Designing a minibinder against a Bradyrhizobium VRR-NUC domain-containing protein

The target is a VRR-NUC domain-containing protein from Bradyrhizobium.

Target sequence: MPIAKLGRGVRAAGRLTETQIQRAVVLHLRQRGVPGLVFCHCPNGGYRRPTEAAIFKALGVRAGVADLLLWHDGKSFALELKAPGGRPTEAQLAFLADFDEQGGFTAITDDLDRALATLTAWGLLRGKPG

Starting binder: DLEELAKKNPKFGRIFSFANDIFGSEGVSTEDIYEFAYKFYKKYGKEKITRKKFAKLAKKLLKQ

All structures and binding outcomes here are computed predictions, not measurements.

Phe18Tyr + Asp32Lys makes the binder stickier than the starting design in the model. Binder Phe18, on helix 2, only grazes target Asp100 and Thr106, whereas tyrosine adds a hydroxyl and hydrogen bonds to Asp100. On helix 3, Lys32 reaches target Leu6, where the aspartate had no lasting partner. Meanwhile, binder Arg14 loses its salt bridge to Asp100, and binder Arg51 shifts its packing from target Ile108 to Thr106. Either swap could explain the gain, and both are kept.

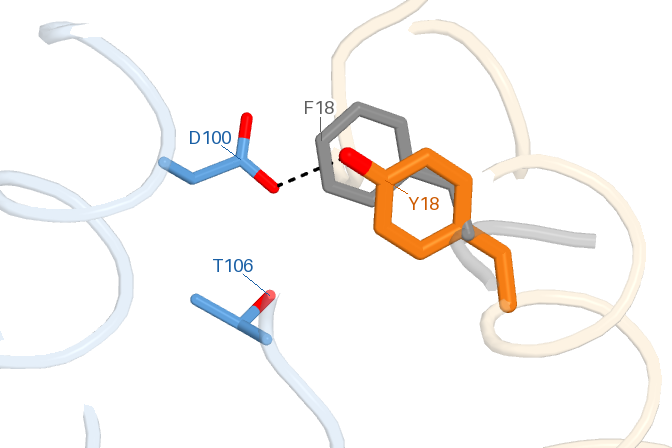
Phe18Tyr beside target Asp100 and Thr106, with the old side chain gray, the new one orange and target residues blue. The close-ups each come from a single predicted structure, whose polar contacts are dashed; the text goes by what most predictions agree on, which may be fewer bonds.

Computationally, the binder carrying Asp21Met + Ser25Gln + Arg51Asn binds far less favorably than the best design so far. The model cannot place it reliably, so the new contacts are unknown. Binder Ser25 only skims target Arg114, but Asp21 and Arg51 hydrogen bond to the target backbone at Ile108 and Thr106 respectively, making those swaps the likelier causes.

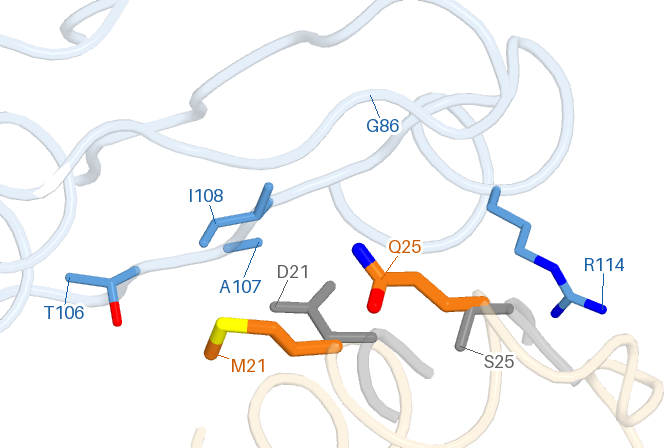
Asp21Met + Ser25Gln near target Thr106, Ala107, Ile108 and Arg114.

With Thr30Ile, binding is expected to improve. Binder Thr30, on helix 3, has no stable contact, while isoleucine rests against target Ala117. A larger, nonpolar side chain plausibly covers that alanine's methyl group better. This swap is carried forward.

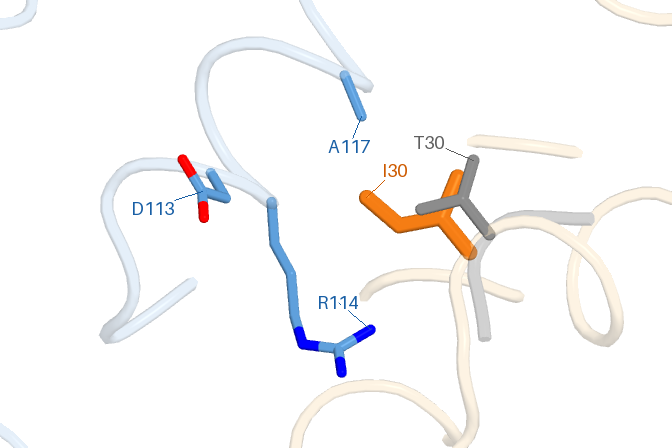
Thr30Ile with target Asp113, Arg114 and Ala117.

The predicted effect of Arg14Lys + Ser17Ala, judged against the best design so far, is reduced binding. Both sit on binder helix 2. Lysine still lies against target Phe105 and bonds to the Gly103 backbone, but loses Gly104. Alanine stays against target Trp122 but gives up serine's hydrogen bonds to that residue and the Thr106 backbone. This design alone cannot separate those losses.

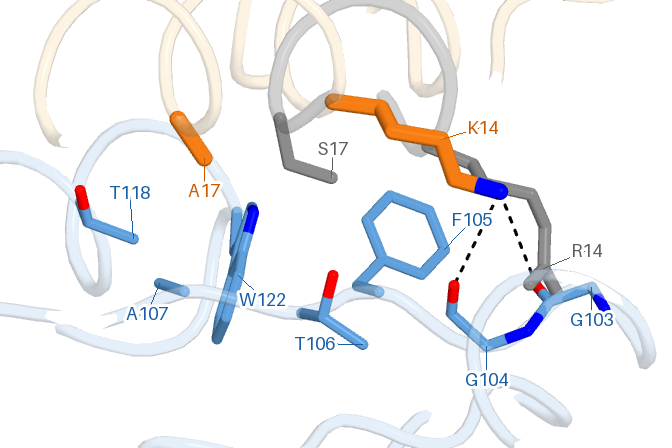
Arg14Lys + Ser17Ala with target Gly103, Gly104, Phe105, Thr106 and Trp122.

Lys7Glu versus the best design so far: the predicted advantage stays with lysine. On binder helix 1, Lys7 brushes target Thr120, Ala121, Gly123 and Gly127, while glutamate settles against Thr120. The charge reversal may be unfavorable, but the contacts do not explain the drop.

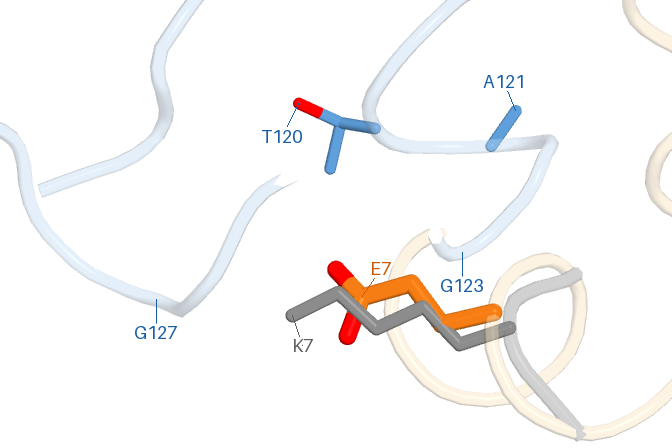
Lys7Glu near target Thr120, Ala121, Gly123 and Gly127.

In the model, Lys7Arg leaves the binder about as sticky as before. Arginine keeps the positive charge and the same glancing contacts, and also skims target Leu125. It appears to gain no firm hold, and lysine stays.

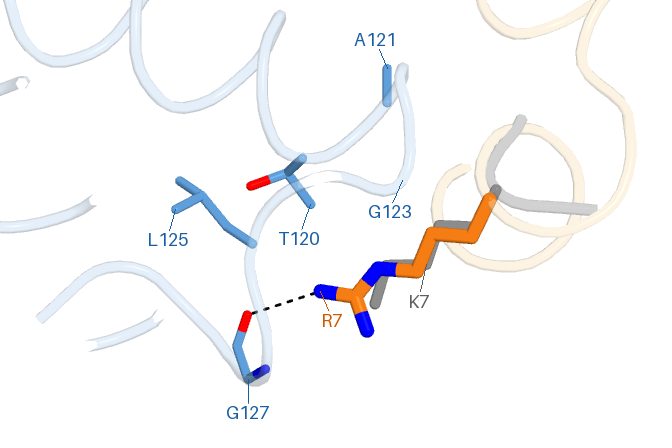
Lys7Arg near target Thr120, Ala121, Gly123, Leu125 and Gly127.

The design carrying Pro10Leu + Val28Glu + Ser29Gln is computed to bind much less favorably than the best design so far. Binder Leu10 keeps proline's contacts with target Lys75 and Phe105 and adds Trp122. In the loop after binder helix 2, however, Val28's backbone hydrogen bond to target Arg114 disappears, along with Ser29's light contact there. A disturbed loop could outweigh the added packing, though no swap is isolated.

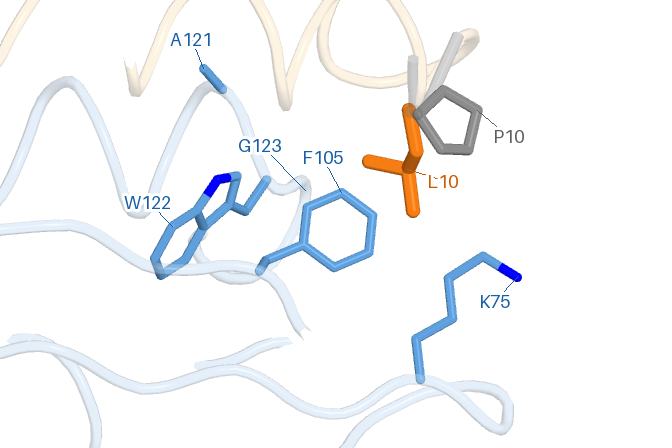
Pro10Leu with target Lys75, Phe105 and Trp122.

With Arg14Lys + Asn20Leu, binding is expected to be badly compromised, and the model finds no dependable bound arrangement. Binder Asn20, on helix 2, normally hydrogen bonds to target Thr118 and the Arg114 backbone. Leucine is similar in size, but its side chain can make neither bond, which may add to any cost at position 14.

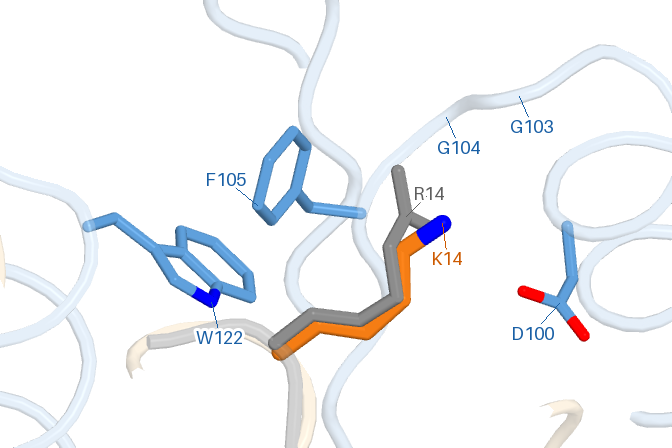
Arg14Lys, from the paired swap, near target Gly103, Gly104 and Phe105.

The modelled effect of Arg14Lys alone is a reduction in binding. Lysine again keeps target Gly103 and Phe105 but misses the Gly104 backbone. Charge is unchanged, so arginine's broad guanidinium group probably matters because it can bond to neighboring carbonyls at once. This swap could account for the earlier drop alongside Ser17Ala, while the larger drop alongside Asn20Leu suggests that losing Asn20 carries its own cost.

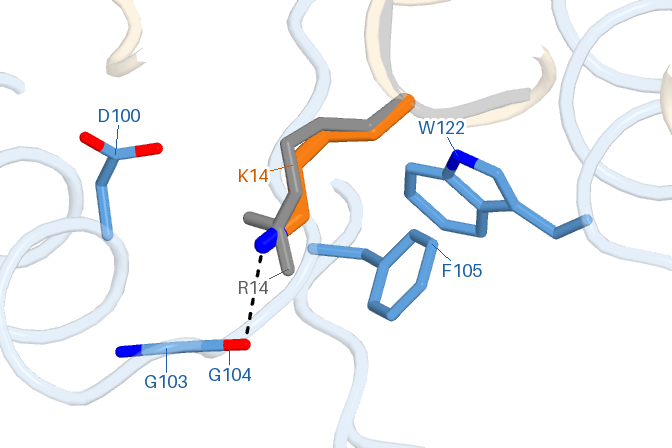
Arg14Lys with target Asp100, Gly103, Gly104, Phe105 and Trp122.

Phe16Ser + Arg51Val against the best design so far: the existing design has a large predicted advantage, and the new one cannot be placed with confidence. Binder Phe16 covers target Ala117, Thr118 and Ala121, a patch that small, polar serine would probably leave exposed. On binder helix 4, valine cannot reproduce arginine's side-chain hydrogen bonds to target Thr106. Either loss could be responsible.

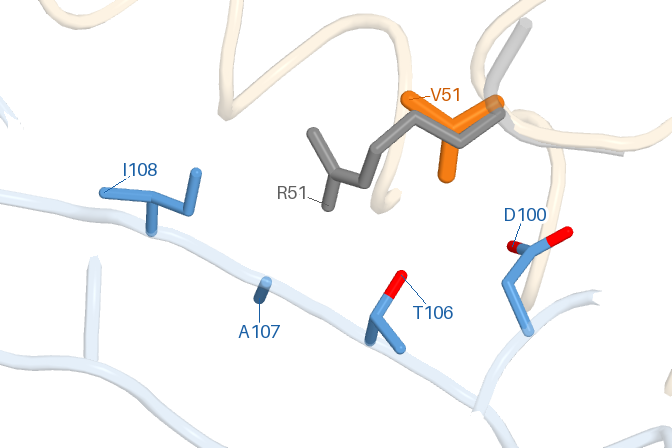
Arg51Val, overlaid on the earlier design's pose, with target Asp100, Thr106, Ala107 and Ile108.

Arg14Leu renders the binder far less sticky in the prediction. Leucine still touches target Phe105, but the backbone bonds to Gly103 and Gly104 are gone, and binder Arg51 stops packing against target Thr106. The trend from arginine through lysine to leucine suggests that these hydrogen bonds matter and that nonpolar contact cannot replace them.

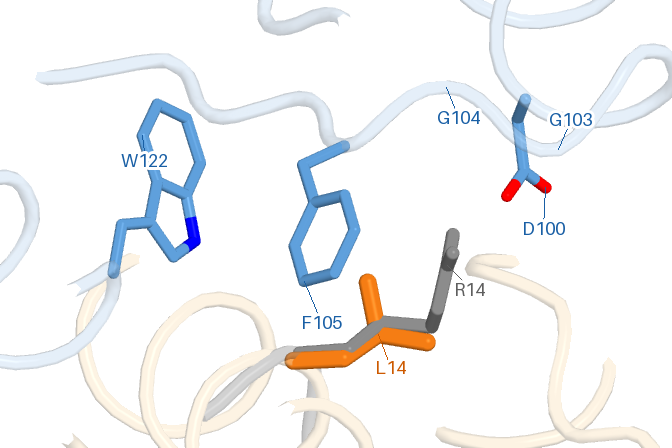
Arg14Leu beside target Gly103, Gly104 and Phe105.

Computationally, the Gly27Trp design binds less favorably than the best design so far. This binder loop glycine lightly touches target Arg114. Tryptophan finds no lasting partner, and neighboring binder Val28 loses its backbone bond to Arg114. The loop may need glycine's small size or flexibility to present that backbone.

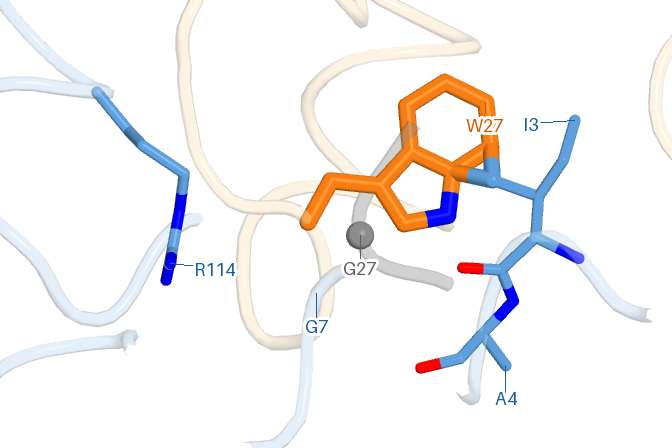
Gly27Trp with target Ile3, Ala4, Gly7 and Arg114.

Making Asp21Glu + Arg51Lys is predicted to compromise binding severely. Binder Glu21 keeps its packing and backbone bond at target Ile108 but loses Ala107, while Lys51 only brushes target Asp100 and Thr106, where arginine made hydrogen bonds. Binder Leu2 gains contact with target Ala117, Thr120 and Ala121, apparently without compensating. Neither swap is isolated, but preserving charge is not enough here.

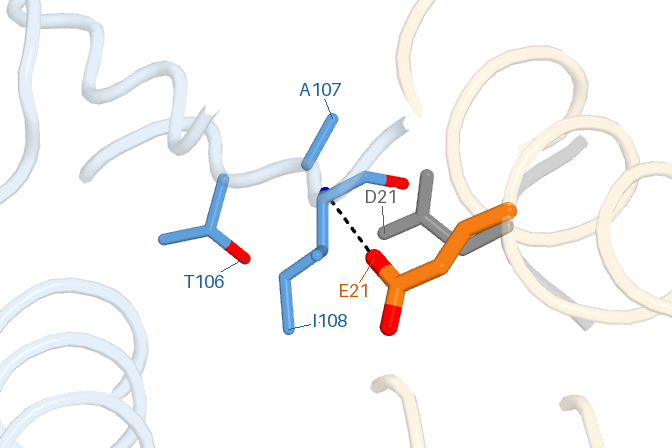
Asp21Glu beside target Thr106, Ala107 and Ile108.

The computed effect of Lys7Gln + Gly24Asp is weaker binding. Binder Gln7 rests on target Thr120, and Asp24, on helix 2, keeps glycine's backbone bond to target Arg114. Binder Asn20 and Phe23 even gain hydrogen bonds to Arg114, so the contacts do not account for this result.

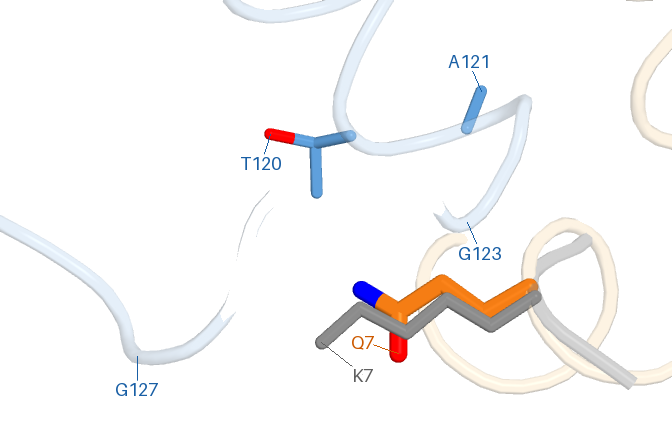
Lys7Gln near target Thr120, Ala121, Gly123 and Gly127.

Ala6Arg + Asp21Phe + Thr50Tyr versus the best design so far: the prediction strongly favors the existing design and offers no reliable placement for the new one. Binder Ala6 fits against target Ala121, Asp21 sits on target Ala107 and Ile108, and loop residue Thr50 grazes target Asp100. Every swap adds bulk, so crowding is a reasonable guess.

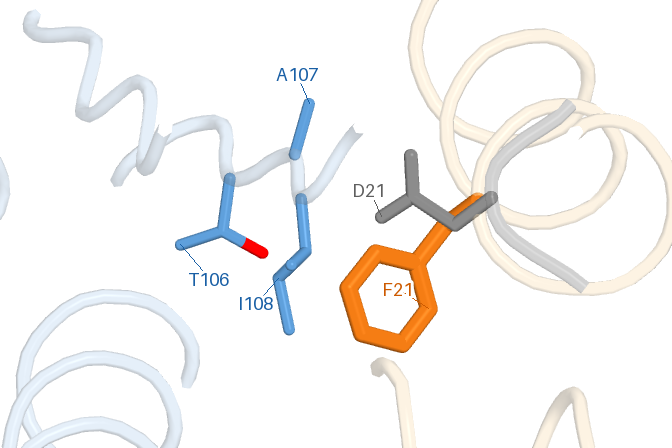
Asp21Phe, overlaid on the earlier design's pose, with target Thr106, Ala107 and Ile108.

Asp1Glu makes the binder less sticky in the model. Neither residue at the binder's N-terminus holds onto the target, so the contacts offer no explanation.

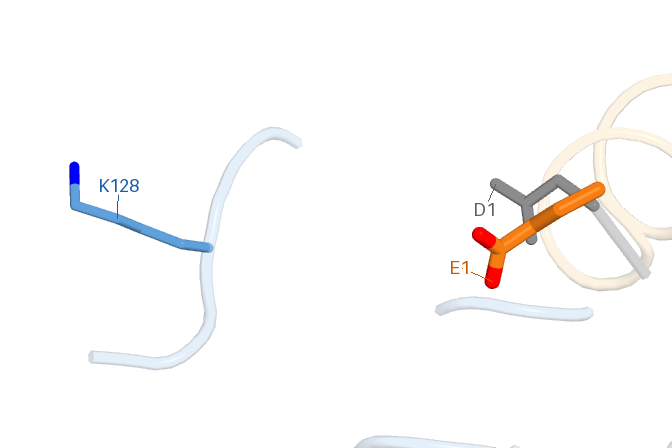
Asp1Glu with target Lys128.

The binder carrying Ser17Ala + Asp21Ser + Arg51Met is computed to bind more favorably than the best design so far. Binder Ala17 stays against target Trp122 without serine's hydrogen bonds. Ser21 loses target Ala107 but keeps the packing and backbone bond at Ile108. Met51 gives up target Thr106, lies against Ala97 and retains the bond from its own backbone to Asp100. Binder Ile30 also gains contact with target Asp113 and Arg114. Burying neutral side chains may cost less than burying aspartate and arginine, but the credit belongs to the combination, and all three swaps are kept.

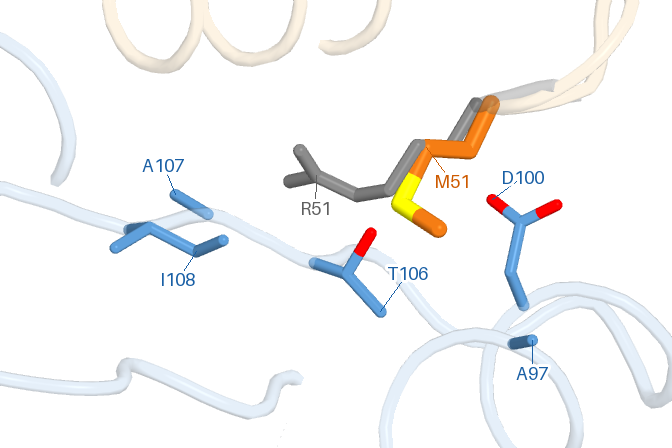
Arg51Met with target Ala97, Asp100, Thr106, Ala107 and Ile108.

That design is the best overall. It carries Ser17Ala + Phe18Tyr + Asp21Ser + Thr30Ile + Asp32Lys + Arg51Met, has a confidently modelled interface and is predicted to bind far better than the start.

Final binder: DLEELAKKNPKFGRIFAYANSIFGSEGVSIEKIYEFAYKFYKKYGKEKITMKKFAKLAKKLLKQ

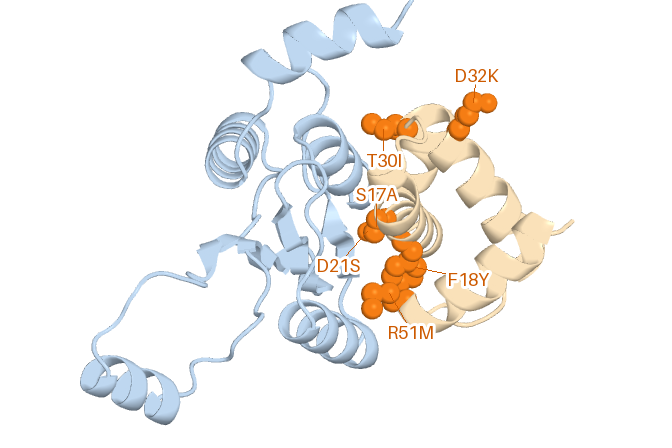
The final complex, with the target pale blue, the binder pale orange and side chains that differ from the start as orange spheres.

For this target, the predictions favor a binder whose helix 2 combines hydrogen bonds to the target backbone with nonpolar packing. The clearest preference is arginine at binder position 14, reaching target Gly103 and Gly104. With support only from combined swaps, they also favor aromatic Phe16 over target Ala117 and Ala121, small Ala17 against Trp122, Tyr18 bonding to Asp100, and polar Asn20 bonding to Arg114 and Thr118. Beyond that helix, nonpolar binder Ile30 suits target Ala117. Binder positions 21 and 51 do best as serine and methionine, facing target Ile108 and Ala97, when introduced together with Ala17.

The predictions disfavor lysine or leucine at binder position 14, glutamate at 1 or 7, and loop changes that cost Val28 its backbone bond to target Arg114. Every design with a residue larger than aspartate at binder position 21 also fares much worse in the model, though each carries other swaps too.